An antibody Fv against a YbhB/YbcL family protein

The starting design was an antibody Fv modelled against a surface of loops and a short helical stretch on a YbhB/YbcL family Raf kinase inhibitor-like protein from the Parcubacteria group. Every structure and effect described here was computed, not measured.

Target: MPSQYTCDGENISPPLEISGAPEETESFALIVDDPDAPGGVWDHWLAWNIPEDTAVIEEGVAPPGKAGTNSFGKTSYGGPCPPSGTHRYFFKLYALDSKLDIHSESPKNVLEGAMKGHILEQAKLVGLYRRSN

Starting design: VH: DVQLQESGPSLVKPSQTLSLTCSVTGDSITDKQYSWIRKFPGNRLEYMGYVIVDDYTYYNPSLKSRISITRDTSKNQYYLDLNSVTTEDTATYYCANMQRGYWGQGTLVTVSA VL: DIVLTQSPATLSVTPGNSVSLSCRASQSISDDLHWYQQKSHESPRLLIKYASKRVSGIPSRFRGRGRGTRFRLSINSVETEDFGMYFCQQSDDPPLTFGGGTKLEIK

Predicted complex (target, then binder):
Amino acid sequence: MPSQYTCDGENISPPLEISGAPEETESFALIVDDPDAPGGVWDHWLAWNIPEDTAVIEEGVAPPGKAGTNSFGKTSYGGPCPPSGTHRYFFKLYALDSKLDIHSESPKNVLEGAMKGHILEQAKLVGLYRRSN
Amino acid sequence: DVQLQESGPSLVKPSQTLSLTCSVTGDSITDKQYSWIRKFPGNRLEYMGYVIVDDYTYYNPSLKSRISITRDTSKNQYYLDLNSVTTEDTATYYCANMQRGYWGQGTLVTVSA
Amino acid sequence: DIVLTQSPATLSVTPGNSVSLSCRASQSISDDLHWYQQKSHESPRLLIKYASKRVSGIPSRFRGRGRGTRFRLSINSVETEDFGMYFCQQSDDPPLTFGGGTKLEIK
């Protein structure tokens, strides 16, 4: 991943393009997490109720819809900042057959629970990042 | 299919705790969002709160100091406790999975001295 | 809290005629508005999600429309089983809130 999307740069969200969603899609959800963190999975970015007609989420711009509380305690994107080694950062996008009625700022486990039974398709991108120091 | 059934006392005295059980059949509550809603005399509906995965809860701020929603996944049941009730808490109480449109039949609870 | 105002409070109709029920929100709620039917001694029945999406098994004579602050539920060719209470409910901003209801009764 370019450093501008990490704690070693501007720490802004990367751009995302959305295509190929099933016709019955009513919303999207986005989960960005790091399974390689020392204390377990670290959540970087959580969003849901992203409109079904969304084609692009611009660089540094919050997705339309609702935002969840990540492991930094924030609702905004938190970029890679691995304490050591190269970590994998999973950008997981879900096409859902409904919107979700959970409150804003909900954590990942609540989002994942609410999505069960509503996932039409899932896509995943993996970014790698290591700090130079 | 999925069925929800409220149970508990129909009469509660002021200042006591109103306690209700929702029994769910045909679906597991473990990862699902289950809510309590009440309907006052005069047809006003009030959303009370929900419980979901890992016993995470949300409560209507108007009830926050008095409400508790808990569950027992081994019995597939979830519960409402409403503390320090007054006659203004007289209502028909419903359990529901609102996202899927599943509601119980409702149980009338009267708060009276 | 978001206030939902339903009108009319009561609507009398002869079976076979069409009706329209109104729900107005105190602020924009995009399409996060849902419609319920409740008959006497029954639980609420979800009809429409997200302003216009009929729930599976709901007859096509029920149609929802609207966005922002103004929403309508239309029932074409009302049938005798359609009489009862109708509520709107918003899910845009917590706490979830309901309208005061419209009673649909036989004329």

Binder residues are labelled VH or VL and numbered sequentially along each chain. VH Y50, Y56 and Y58 and VL P94 gathered around target H103, while VH I52 and V53 lay against the target helix at V110, G113 and A114. Salt bridges joined VL D31 and D32 to target K99, VL K53 to target E26, and VH D31 to target K116. Each variant was built on the best design so far, called the baseline, and compared with it.

The first variant, VH Y50->N/VL Y50->G, was predicted to destabilize the complex. The VH tyrosine had hydrogen-bonded to target H103, and the VL tyrosine had rested against target K99 and bonded to its backbone. Smaller residues probably could not span those distances, although the variant could not be placed reliably.

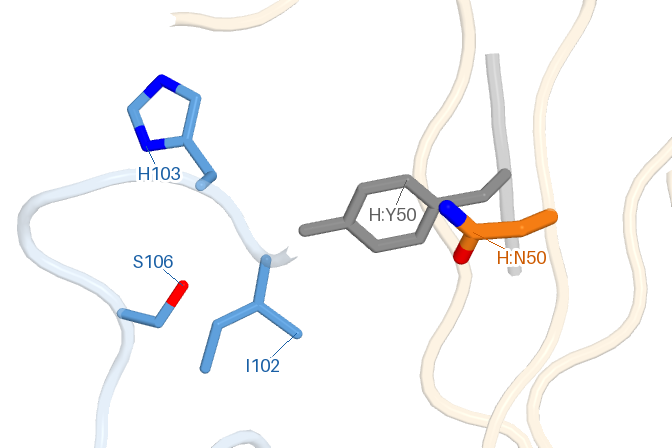
VH Y50->N near target I102, H103 and S106, with the old side chain gray, the new one orange and target residues blue. Throughout, dashed lines are the polar contacts of just the one model drawn; some don't hold up in repeat predictions, and the text doesn't count them.

Once VH Y50->T/VL K53->R was introduced, the predicted interaction weakened. Arginine retained the charge that had paired with target E26, so the loss of the tyrosine bonded to target H103 seemed the likelier cause. Neither swap was tested alone, and the new contacts were uncertain.

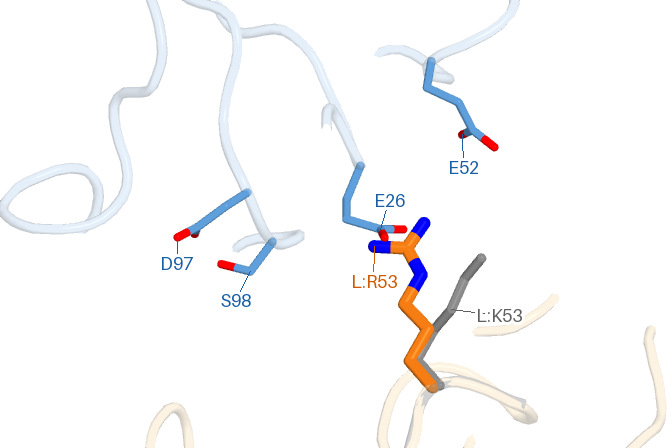
VL K53->R, overlaid on the baseline pose, near target E26, E52, D97 and S98.

VH I52->L/VH Y58->D/VL Y50->D was expected to weaken the complex. It reshaped the side chain against target V110 and A114 and replaced the rings beside target H103 and K99 with short acids. No dependable pose emerged, but lost aromatic packing was a plausible cost.

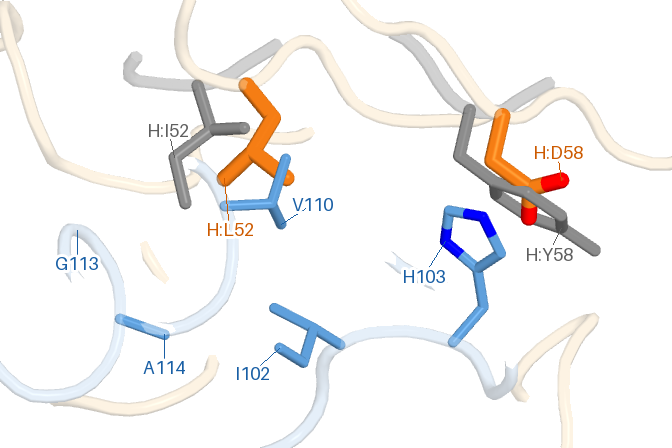
VH I52->L/VH Y58->D, overlaid on the baseline pose, near target I102, H103, V110 and A114.

The modelled interaction between the target and the VH D31->G/VH Y58->F/VL S91->D variant suffered. Glycine could not keep the salt bridge to target K116, while phenylalanine retained a ring for target H103. VL S91 had sat just within reach of target D101, so an acid there may have been repelled, though the geometry remained unresolved.

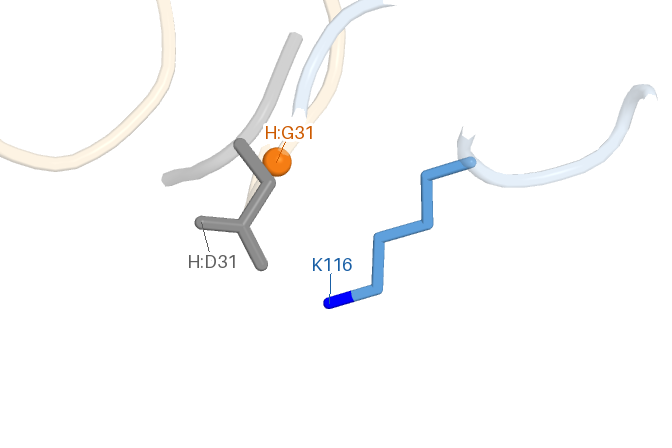
VH D31->G beside target K116.

The computed outcome of VH D31->W/VL D32->W was a less stable complex. Bulky neutral rings replaced the acids paired with target K116 and K99, respectively. Without a trustworthy pose, lost charge pairing could not be distinguished from crowding.

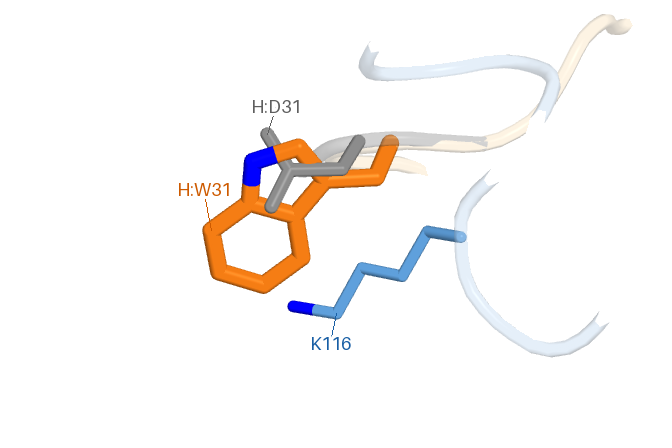
VH D31->W beside target K116.

With VH I52->M/VL L96->K in place, the predicted interaction strengthened. The flexible methionine lay against target I102 and V110, where isoleucine had met V110 and A114. VL L96 had lacked a steady partner, but lysine formed a salt bridge with target D101, whose backbone also gained a hydrogen bond from VH Q33. These gains apparently outweighed the loss of the VH Q99 bond to target S98 and of VL K53 packing against target E26. Neither swap could be credited alone, and both entered the baseline.

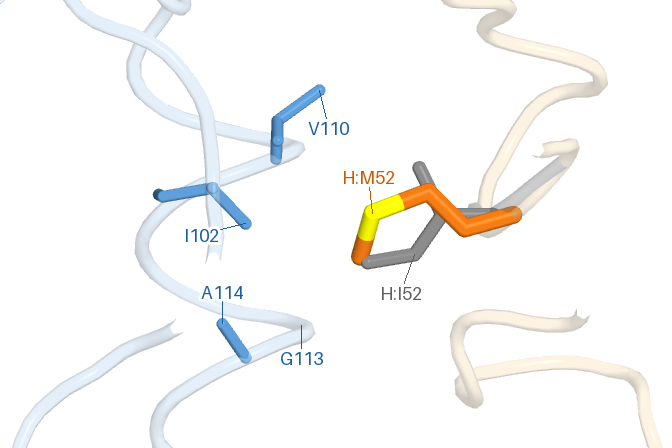
VH I52->M among target I102, V110, G113 and A114.

VH Y58->G/VL S30->L was expected to weaken the complex greatly, and its placement was uncertain. VH Y58 had leaned on target H103, whereas VL S30 had only grazed target K99. Removing the ring, and perhaps loosening its loop with glycine, was the more plausible cause.

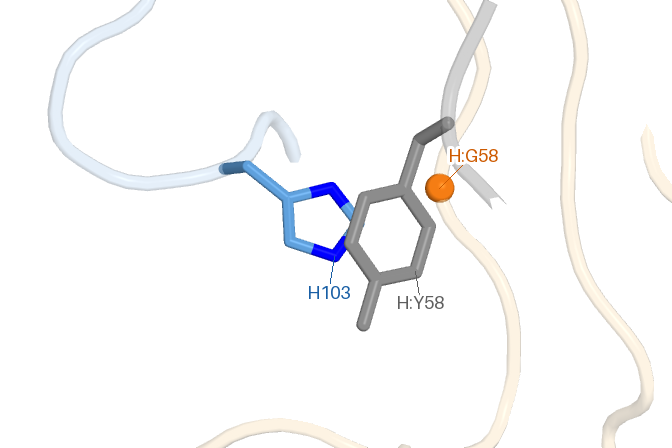
VH Y58->G beside target H103.

Predicted binding suffered in the VL D31->G/VL D32->S/VL S91->T variant. It removed the acids paired with target K99 and added a methyl group near target D101. No reliable arrangement was found, but leaving that lysine without a countercharge probably contributed.

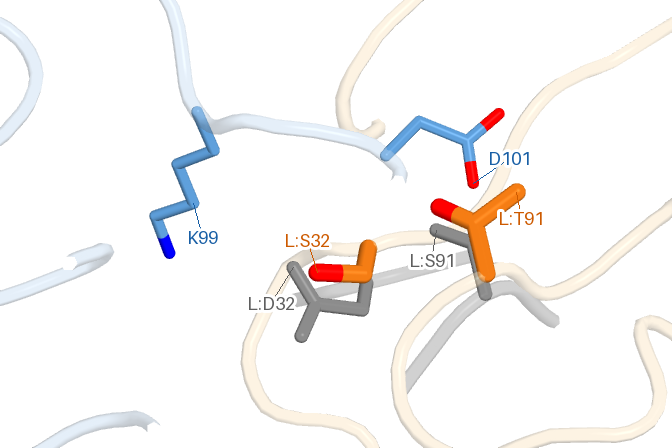
VL S91->T/VL D32->S near target K99 and D101.

The single swap VH V53->M strongly destabilized the modelled complex. In the baseline, this compact, branched side chain had sat against target V110. The longer methionine may not have fitted so close to the helix, although there was no firm pose to confirm a clash.

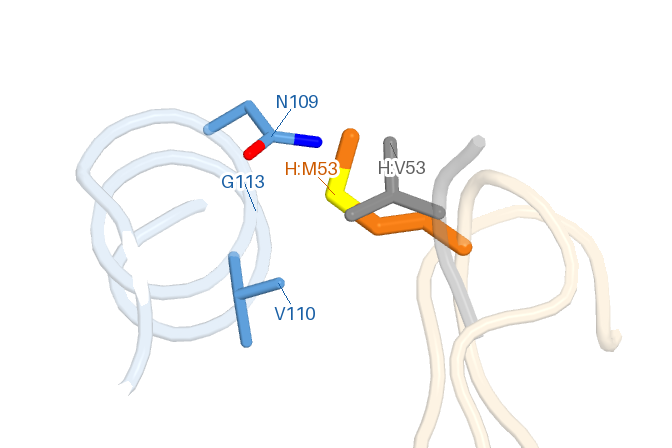
VH V53->M near target N109, V110 and G113.

Once VH Y56->D/VL S30->I/VL D92->E was introduced, the predicted interaction weakened sharply. VH Y56 had hydrogen-bonded to target H103 and covered H103, P107 and V110, a role a small acid was unlikely to fill. The other swaps altered a marginal contact with target K99 and lengthened the acid paired with target K66. With the pose unsettled, their share was unknown.

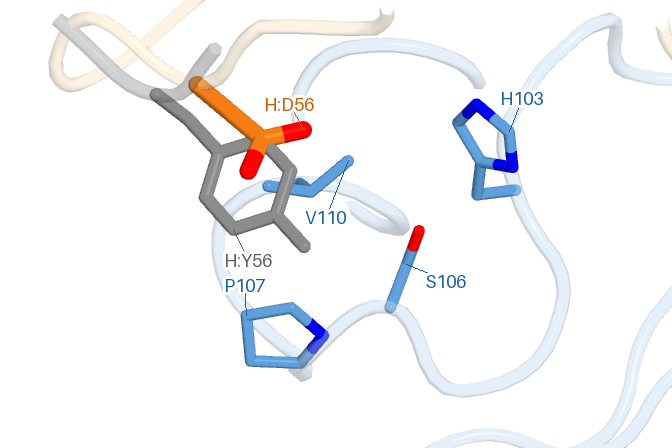
VH Y56->D near target H103, S106, P107 and V110.

VL P94->F was expected to strengthen the complex greatly. Proline had contacted only target H103, whereas phenylalanine spread across D101, I102 and H103. VH Y50 also gained a hydrogen bond to the target H103 backbone, although VL D92 lost its salt bridge to target K66. The gain belonged to this one swap, probably because the broad ring filled space along the target loop, and it was carried forward.

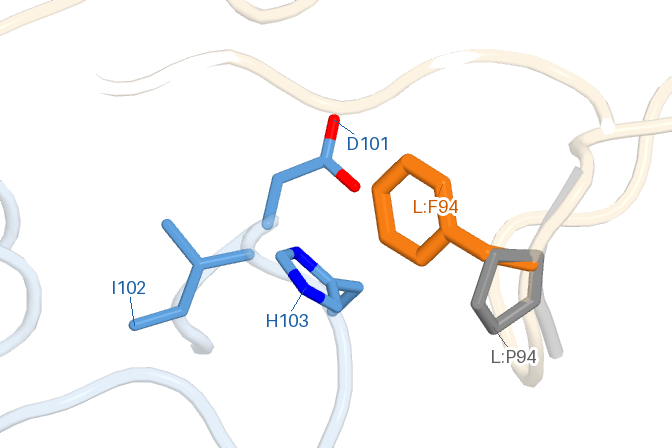
VL P94->F beside target D101, I102 and H103.

The computed interaction between the target and the VH D31->N variant was essentially unaffected. Asparagine gave up the packing and salt bridge with target K116 and merely brushed G113 and K116. That charge pair therefore seemed to contribute little, as is common for salt bridges exposed to water. The baseline kept its aspartate.

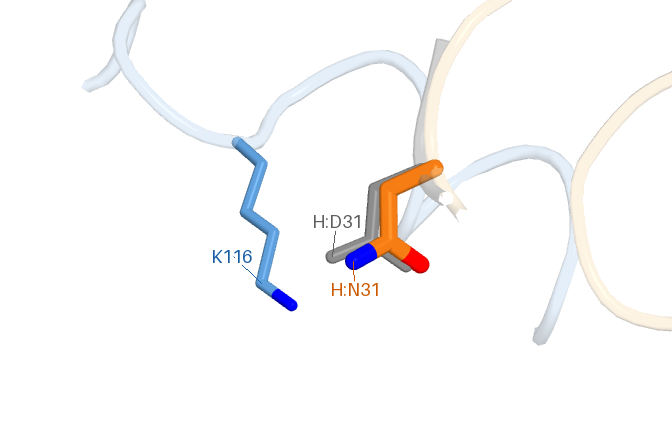
VH D31->N beside target K116.

The predicted outcome of VH Y58->S/VL D32->W was a much less stable complex. Serine scarcely reached target H103, and tryptophan traded the salt bridge with target K99 for packing against target N49 and K99. VH Y56 also lost its hydrogen bond to target H103, and VL F94 its contact with target D101, suggesting that the disturbance spread through the center of the interface.

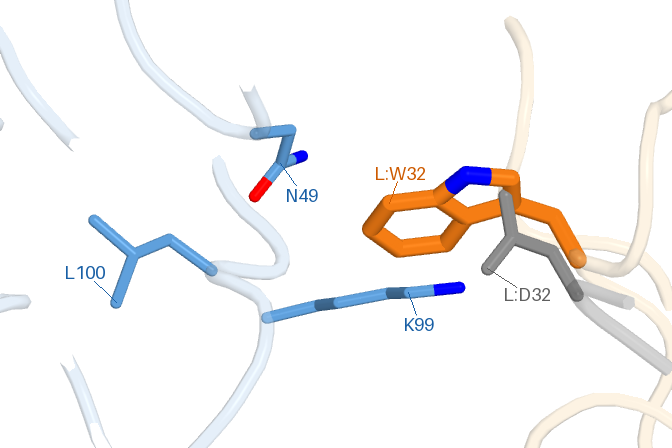
VL D32->W near target N49, K99 and L100.

After VH Q99->W was introduced, the modelled interaction weakened. Glutamine had only skimmed target S98, K99, D101 and H118, while tryptophan pressed against S98, D101 and H118. The closer contact did not explain the result, though covering polar groups with a largely nonpolar ring may have carried a cost.

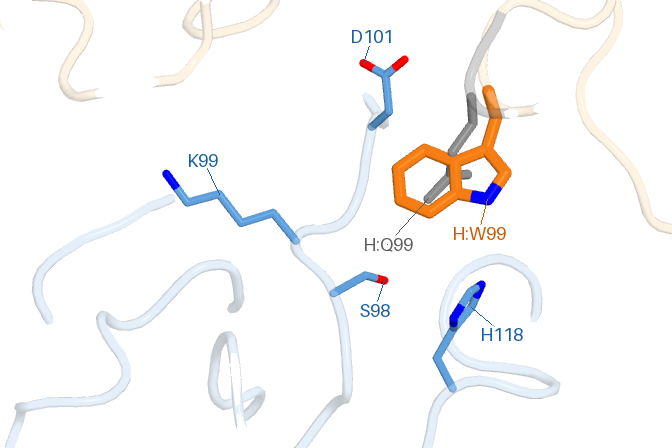
VH Q99->W near target S98, K99, D101 and H118.

VH D31->G/VL Y50->F/VL F94->G was expected to weaken the complex severely. VH G31 lost the link to target K116, while VL F50 still lay against target K99. VL G94 made a backbone hydrogen bond to target H103 but gave up the packing across D101, I102 and H103, and VH Y50 lost its bond to the target H103 backbone. Given the earlier single swaps, removal of the VL F94 ring was probably the main cause.

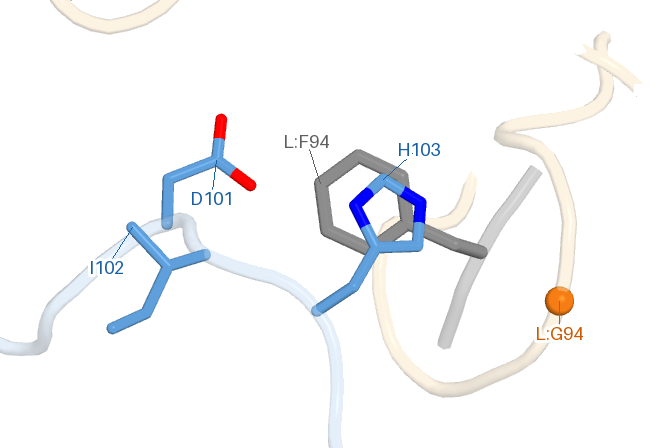
VL F94->G beside target D101, I102 and H103.

Predicted binding suffered heavily in the VH D54->I/VH Y56->M/VL Y50->W variant. The VH swaps removed groups that had hydrogen-bonded to target N109 and H103, and the VL swap enlarged the ring beside target K99. Greasy side chains may have been poor substitutes for those polar contacts, but no convincing pose was available to show it.

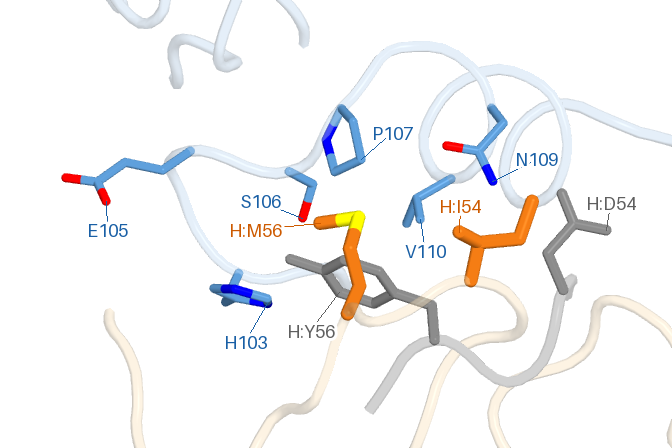
VH Y56->M/VH D54->I, overlaid on the baseline pose, near target H103, P107, N109 and V110.

VH D31->N/VH M52->F/VL D92->N was predicted to stabilize the complex. Phenylalanine kept the methionine's contacts, by then target I102, V110 and A114, and added G113, against which VH V53 also settled. VL N92 preserved the backbone hydrogen bond to target K66, while VH N31 made only glancing contact with target K116. Glycine leaves a flat patch on a helix that may suit a ring, and VH D31->N had been neutral alone, but a contribution from VL N92 could not be excluded. All three swaps were kept.

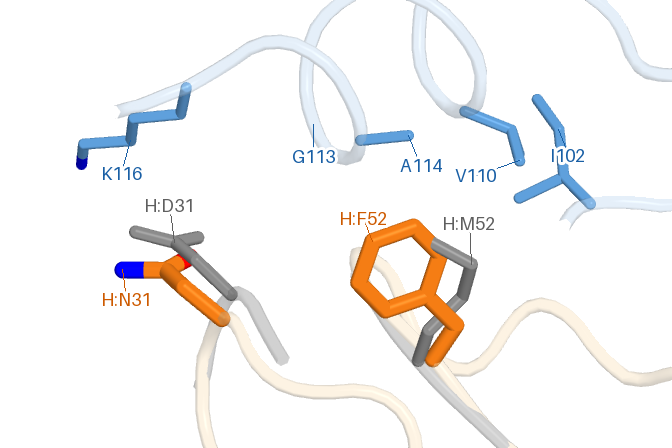
VH M52->F/VH D31->N near target I102, V110, G113, A114 and K116.

This variant was the best overall and was predicted to bind far better than the starting design, with a confidently modelled interface. It differed from the start by VH D31->N/VH I52->F/VL D92->N/VL P94->F/VL L96->K.

Final design: VH: DVQLQESGPSLVKPSQTLSLTCSVTGDSITNKQYSWIRKFPGNRLEYMGYVFVDDYTYYNPSLKSRISITRDTSKNQYYLDLNSVTTEDTATYYCANMQRGYWGQGTLVTVSA VL: DIVLTQSPATLSVTPGNSVSLSCRASQSISDDLHWYQQKSHESPRLLIKYASKRVSGIPSRFRGRGRGTRFRLSINSVETEDFGMYFCQQSNDFPKTFGGGTKLEIK

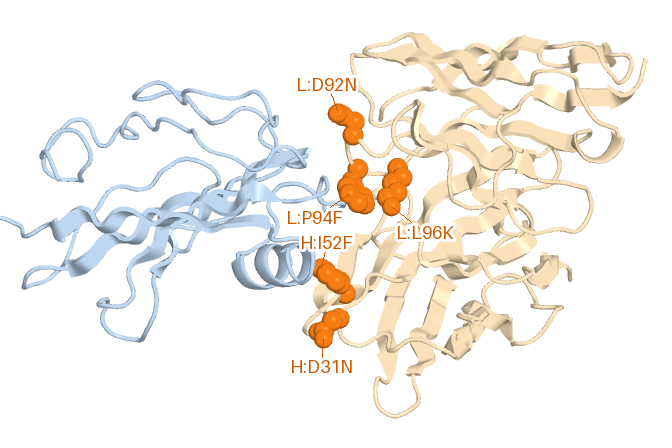
The final complex, with the target pale blue, the binder pale orange and side chains that differ from the start as orange spheres.

Overall, the predictions favored aromatic side chains around the target loop from D101 to H103 and the adjoining helix. The clearest evidence was for phenylalanine at VL 94. Tyrosines at VH 50, 56 and 58 surrounded target H103, and every variant replacing one fared worse, though always alongside other swaps. Against the helix, the favored designs had methionine or phenylalanine at VH 52, a compact valine at VH 53, and an aspartate at VH 54 bonded to target N109.

Around that core, the predictions favored complementary charges: lysine at VL 96 for target D101, acids at VL 31 and 32 with a tyrosine at VL 50 for target K99, and lysine at VL 53 for target E26. The acids at VH 31 and VL 92 could give way to asparagine, with VL D93 pairing with target K66 in the final design. The predictions argued against shrinking the rings around target H103, stripping the acids from around target K99, lengthening VH 53 to methionine, or placing tryptophan at VH 99.